# Reading the interface of a dihydrofolate reductase minibinder

The target, an archaeal dihydrofolate reductase: MKELVIIVAAAENGVIGQGGKIPWHFKEDFQRFKQMTLGYPCIMGRKTYESLPSSSRPLPGRENIVLTRSPDFNEAGVVIKSSLEDAIRYCKGLAFIIGGQRVYEEGMKFADRIELTRVKGEYEGDTFFPKIDESVWELVSTDDREKFSFMTYVRRKHDAP

The starting binder, 72 residues long: ESLYDMVKEEYEAHRDILDAYKKDPSGYTLTREQKALFEAYTAAQKAKAEGDDSADKIAQNFFIAFGPSSSQ

The two are predicted to dock like this:
Amino acid sequence: MKELVIIVAAAENGVIGQGGKIPWHFKEDFQRFKQMTLGYPCIMGRKTYESLPSSSRPLPGRENIVLTRSPDFNEAGVVIKSSLEDAIRYCKGLAFIIGGQRVYEEGMKFADRIELTRVKGEYEGDTFFPKIDESVWELVSTDDREKFSFMTYVRRKHDAP
Amino acid sequence: ESLYDMVKEEYEAHRDILDAYKKDPSGYTLTREQKALFEAYTAAQKAKAEGDDSADKIAQNFFIAFGPSSSQ
Repeated sequence: MKELVIIVAAAENGVIGQGGKIPWHFKEDFQRFKQMTLGYPCIMGRKTYESLPSSSRPLPGRENIVLTRSPDFNEAGVVIKSSLEDAIRYCKGLAFIIGGQRVYEEGMKFADRIELTRVKGEYEGDTFFPKIDESVWELVSTDDREKFSFMTYVRRKHDAP
Repeated sequence: ESLYDMVKEEYEAHRDILDAYKKDPSGYTLTREQKALFEAYTAAQKAKAEGDDSADKIAQNFFIAFGPSSSQ
């Protein structure tokens, strides 16, 4: 595995969804998601995969890796893994974690980088992205916009001096 | 602008072929993206007309998969 990247949009209070919907929409964020992930493996939970209409799944131009232990999930054109660790071992280069909440929570242990769209304000929601511990993660880039910021965090490394 | 308005604009950018497909599906071949757009807009339009608030969710899922058009 060359690099594991979490890509996520989250409000200031951590909300990433409400009732299976994303409470905001920004054209730039849809474009960024496509531009970053196109051509690379995308690791997602079964619920995230099934939230896509059948005409839009598997996500086009990306290797779809779906995490499930269910034996009745049989989907052509996807890679099925029973754990995040197995999905990571399967990937040989750059790969993205694209949700949902449980996969983000597990991914925080393994990811090298977080590409966060920080949506300004607080939203009502039922799914959350875990708090980013800045003793573990270093903010290395911010591209501030009117209603959101694109932020890049990298996992801190313990190097000599 | 709402996600419904965004997918409506995307449909309008391809209206000629999508409307032709609607009238004669056997006479036209859509790309995977065009067919997904046709289905998303048709479903979202129906949901909105029926007062169902799922229209934005339908549009959102299309844009997650395909992104907004980079052309005209």

The site comprises a target helix bearing K27, F30, Q31, F33 and K34, and two target loops, G19 to H25 and L52 to R62. Binder helix 1 meets target H25 and F30, helix 2 lies near target S55 and P58, and helix 3 reaches all three regions.

All structures and outcomes here are computational predictions for the interface, not measurements. Each design adds mutations to the best one so far, the incumbent, and is compared with it.

## The binder's loops and the surface around target F30

How does D to E at position 53, with S to D at position 70, change predicted affinity?

Result: It probably raises it, and this design becomes the incumbent. Binder loop residue 53 only grazes target K21 before and after, while loop residue 70 gains a faint contact with target Q31. Such small changes leave the gain unexplained.

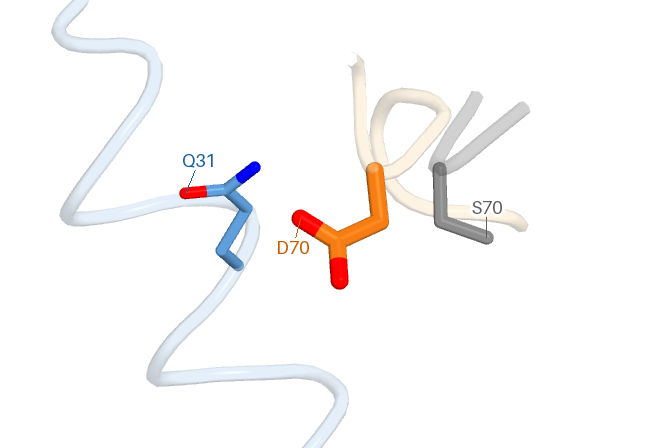
S to D at position 70 beside target Q31, with the old side chain gray, the new one orange and the target blue. The close-ups each come from a single predicted structure, whose polar contacts are dashed; a bond that most other predictions lack is treated as absent in the text.

A colleague expects L to F at position 3, with F to L at position 63, to weaken binding. Do you agree?

Result: Predicted binding is indeed far weaker, and the incumbent stays. Binder L3 rests against target H25, and binder F63 against target F30. The variant cannot be placed reliably, and either mutation could be responsible.

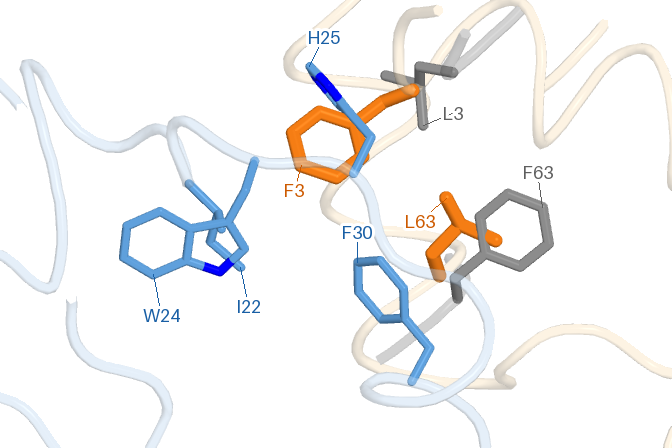
L to F at position 3 and F to L at position 63, near target H25 and F30.

Would E to H at position 1, with A to I at position 65, hurt modelled binding?

Result: Yes, it is predicted to hurt greatly. In the incumbent, the backbones of binder E1 and A65 hydrogen-bond to target H25 and R62, respectively. No dependable complex emerges afterward; isoleucine may crowd the spot where alanine meets target S56.

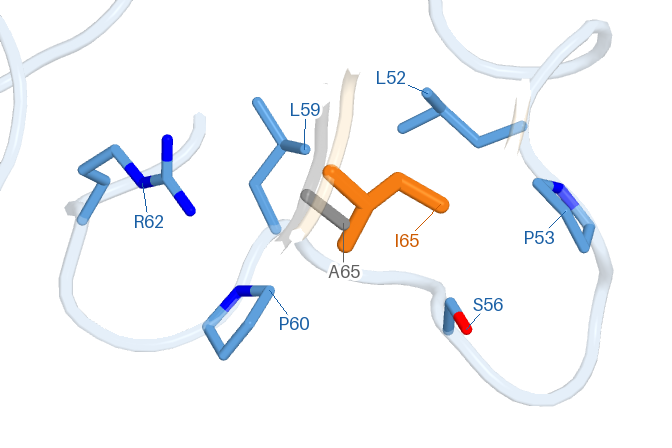
A to I at position 65, near target S56, P60 and R62.

What affinity change is expected from K to R at position 57 with F to L at position 63?

Result: A large predicted decrease, with no trustworthy placement. Binder K57 only brushes target G20, and arginine keeps its charge, so suspicion falls more on losing the aromatic ring against target F30.

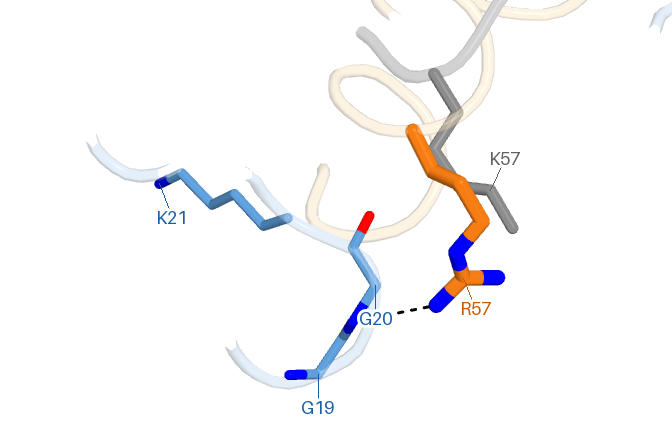
K to R at position 57, near target G19, G20 and K21.

## The target's P58 loop and K27 to K34 helix

How does R to P at position 32, with F to L at position 63, alter computed affinity?

Result: It probably lowers it sharply, leaving the binding mode uncertain. Binder R32 donates a hydrogen bond to the backbone of target P58. Proline cannot do this and may distort helix 2, though the mutation at 63 could also explain the loss.

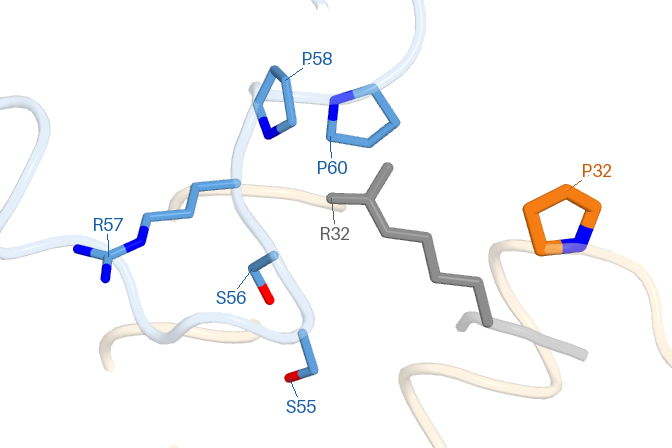
R to P at position 32, near target S55, R57 and P58.

Is F to M at position 63, with F to I at position 66, predicted to bind more poorly, as a colleague wonders?

Result: Yes, modelled binding is much poorer, with no reliable structure. Helix 3 loses the rings that lie against target F30 and P60, and aliphatic replacements may match those surfaces less well.

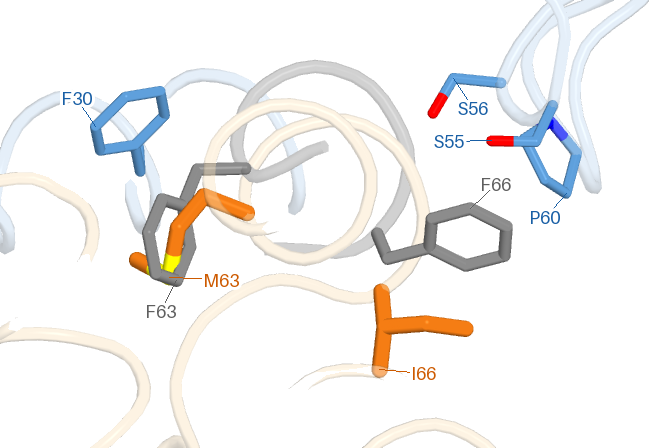
F to M at position 63 and F to I at position 66, near target F30 and P60.

Would P to G at position 68, with D to S at position 70, impair predicted binding?

Result: Yes, it is expected to, and the binder's placement becomes unclear. Binder P68 nestles against target K27, F30 and Q31, whereas binder D70 merely skims Q31. Glycine removes that packing surface and may loosen the loop.

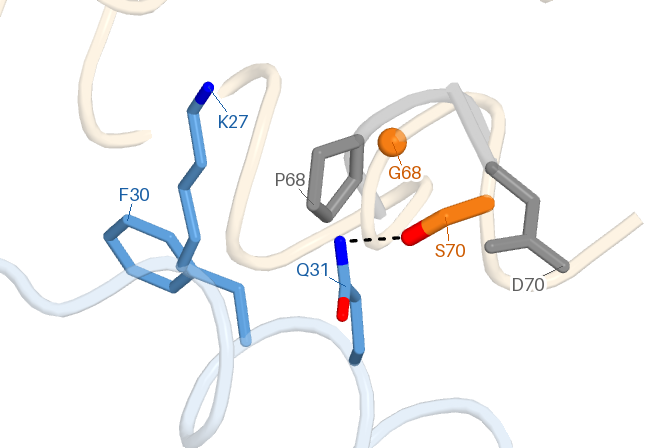
P to G at position 68 and D to S at position 70, near target K27, F30 and Q31.

## Binder helix 1 and target H25

What is the expected affinity change for L to I at position 3 with E to D at position 53?

Result: A predicted increase, making this the incumbent. Binder L3 contacts target H25, while the differently branched I3 also reaches target F30. The restored D53 turns a glancing contact with target K21 into a salt bridge, and binder K57 gains target S51. Either mutation could supply the benefit.

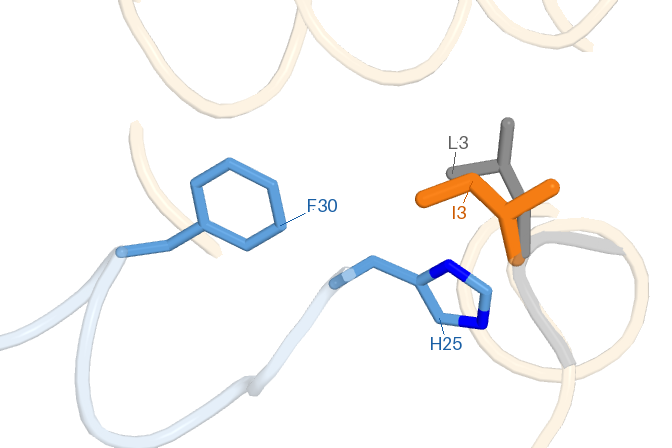
L to I at position 3, near target H25 and F30.

How does I to L at position 3, with F to V at position 62, affect modelled affinity?

Result: It probably lowers it. Binder residue 3 keeps target H25 but loses F30, and binder residue 62 stays marginal at target S56. Helix 2 also loses contacts with target S55 and R57.

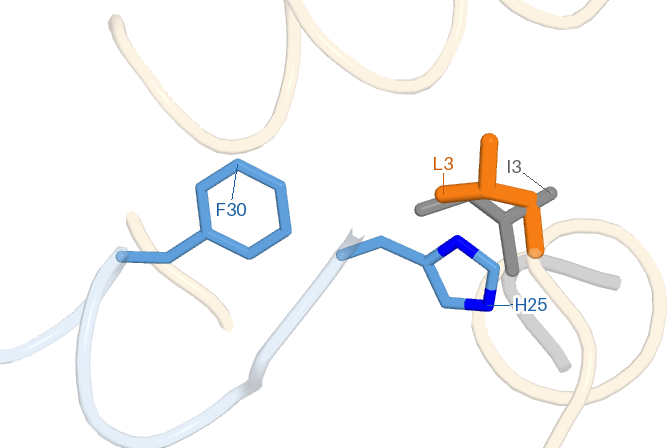
I to L at position 3, near target H25 and F30.

A colleague asks whether I to L at position 3, with P to G at position 68, weakens predicted binding. What is your opinion?

Result: Computed binding is far weaker. Binder L3 gains a backbone hydrogen bond to target H25 but leaves F30, and G68 keeps none of proline's contacts. Binder Q60 picks up target F30, apparently without making up for these losses.

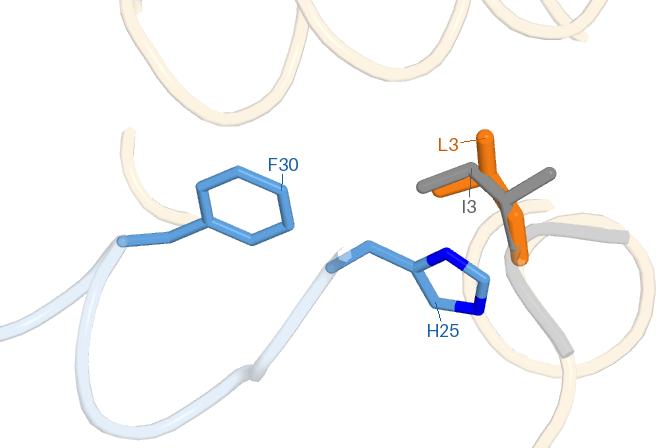
I to L at position 3, with target H25 and F30.

## Binder helices 2 and 3 across the site

Would A to I at position 65 alone hurt computed binding?

Result: Yes, it is predicted to hurt badly. Isoleucine keeps alanine's contacts with target S56 and R62 and adds target L52, L59 and P60. Yet binder A36 and E39 lose target S55, and binder K57 loses target G20. The added bulk seems to gain local contact at the expense of the wider fit.

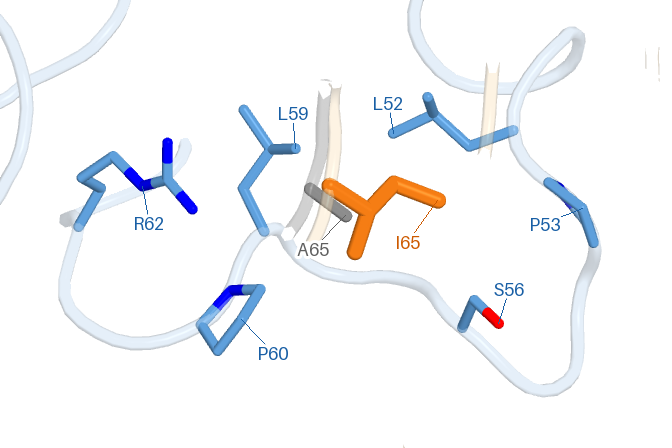
A to I at position 65, among target L52, S56, L59 and P60.

What affinity change is expected from N to D at position 61 with P to G at position 68?

Result: A predicted decrease. Binder D61 still meets target L52 and P53 but lacks the amide that donates a hydrogen bond to the target S51 backbone. Binder G68 only grazes target Q31. New hydrogen bonds from binder K57 and Q60 apparently do not compensate.

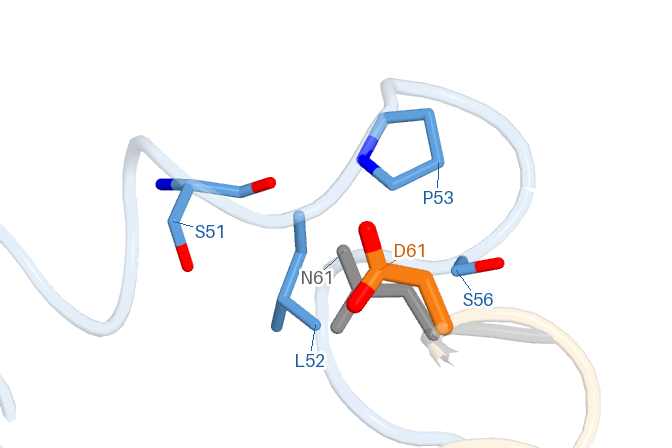
N to D at position 61, near target S51, L52 and P53.

How does K to T at position 57, with D to S at position 70, change predicted affinity?

Result: It probably lowers it. The long binder K57 lies against target G20 and S51, whereas threonine just brushes target K21. Binder residue 70 remains peripheral, so lost reach at 57 is a plausible but unisolated cause.

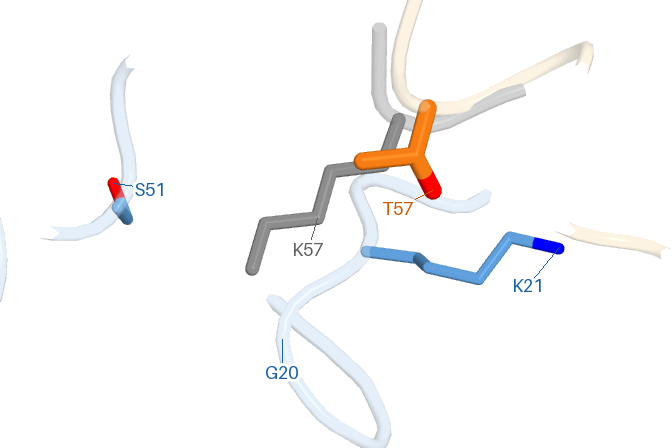
K to T at position 57, near target G20, K21 and S51.

A colleague predicts poorer binding from K to D at position 57 with Q to L at position 72. Does that hold?

Result: Yes, expected binding is far poorer. Binder residue 57 trades target G20 and S51 for K21, while residue 72 stays unengaged. Binder E9 loses its salt bridge to target K27, and binder Q60 its hydrogen bond to target I22, suggesting a broader shift.

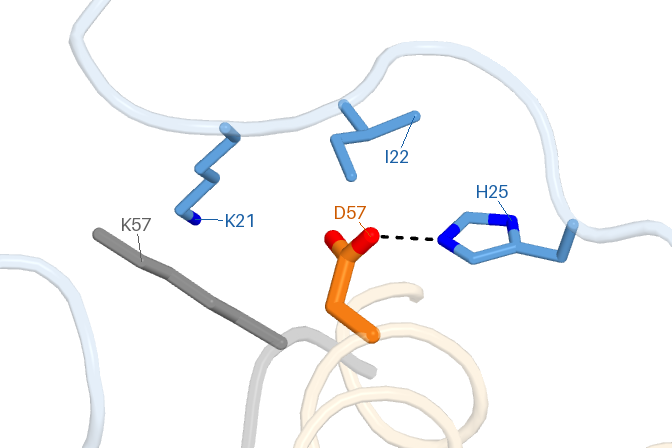
K to D at position 57, near target K21, I22 and H25, with the old binder laid onto the new pose.

Would F to M at position 63 alone harm modelled binding?

Result: Yes, the predicted harm is large. Methionine still touches target F30, but binder R32 and E39 lose hydrogen bonds to target S55, and binder K57 loses target S51. A rigid ring may seat the binder in a way that a flexible chain cannot.

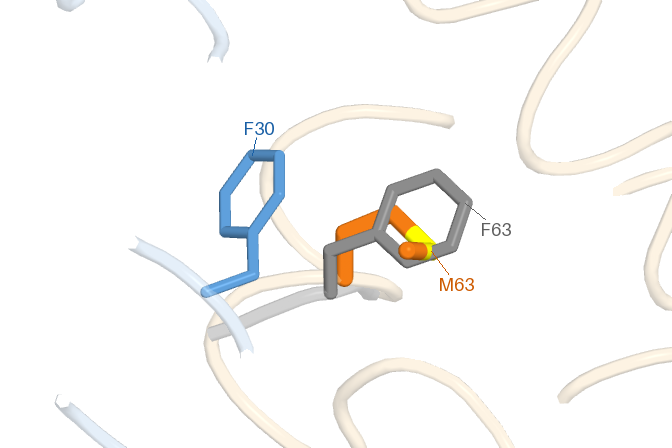
F to M at position 63, beside target F30.

What is the expected affinity change for R to F at position 32 with F to L at position 66?

Result: A steep predicted decrease, without a dependable complex. Binder R32 hydrogen-bonds to the backbone of target S55, R57 and P58, which phenylalanine's side chain cannot do. Losing the binder F66 ring against target P60 may contribute too.

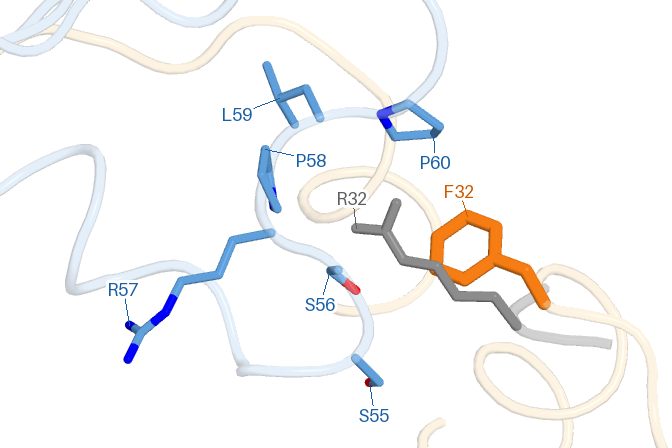
R to F at position 32, near target S55, R57 and P58, with the variant laid onto the earlier design's pose.

How does N to A at position 61 change computed affinity?

Result: It probably raises it, and this design becomes the incumbent. Alanine keeps target P53 but gives up target L52 and the hydrogen bond to target S51, while binder D56 gains packing against target K21. The contacts alone do not explain the gain; alanine may stabilize helix 3 or be easier to bury than a polar side chain.

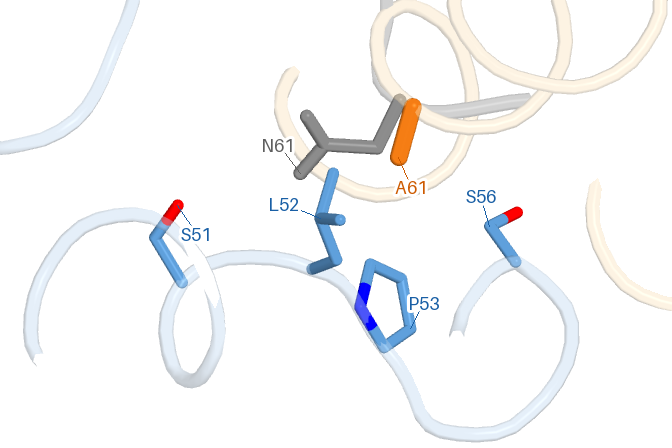
N to A at position 61, near target S51, L52 and P53.

Does F to K at position 62 weaken predicted binding? A colleague would value your view.

Result: Yes, modelled binding is far weaker. Both side chains only skim target S56, yet binder R32, A36 and D56 lose packing against target P60, S55 and K21, respectively. Phenylalanine may matter indirectly, perhaps by supporting the binder's fold.

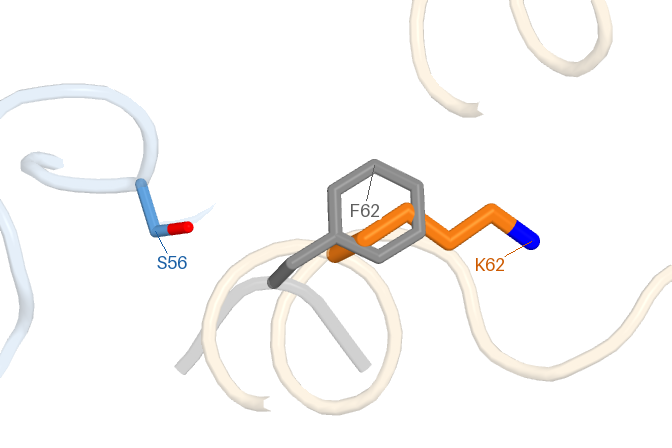
F to K at position 62, beside target S56.

## The whole interface

The best design carries L to I at position 3, N to A at position 61 and S to D at position 70. It is predicted to bind far better than the start, with a confidently modelled interface.

Its sequence: ESIYDMVKEEYEAHRDILDAYKKDPSGYTLTREQKALFEAYTAAQKAKAEGDDSADKIAQAFFIAFGPSDSQ

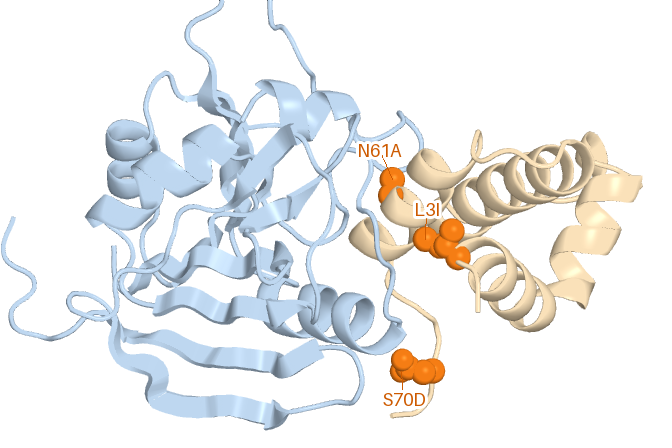
The final complex, with the target pale blue, the binder pale orange and side chains that differ from the start as orange spheres.

The predictions favor a nonpolar cluster around target F30: aromatic F63 on the binder, joined by I3, M6, I64 and P68. Along the target's L52 to R62 loop, they favor small alanines at binder positions 61 and 65, with F66 against target P60 and hydrogen bonds from R32 and E39. Near target K21, the favored binder offers acidic D53 and D56 for salt bridges and a long K57 for packing.

Single mutations argue against methionine at binder position 63, bulky isoleucine at 65 and lysine at 62. Paired mutations warn, less conclusively, against replacing binder R32 or F66, shortening K57 or putting glycine at 68.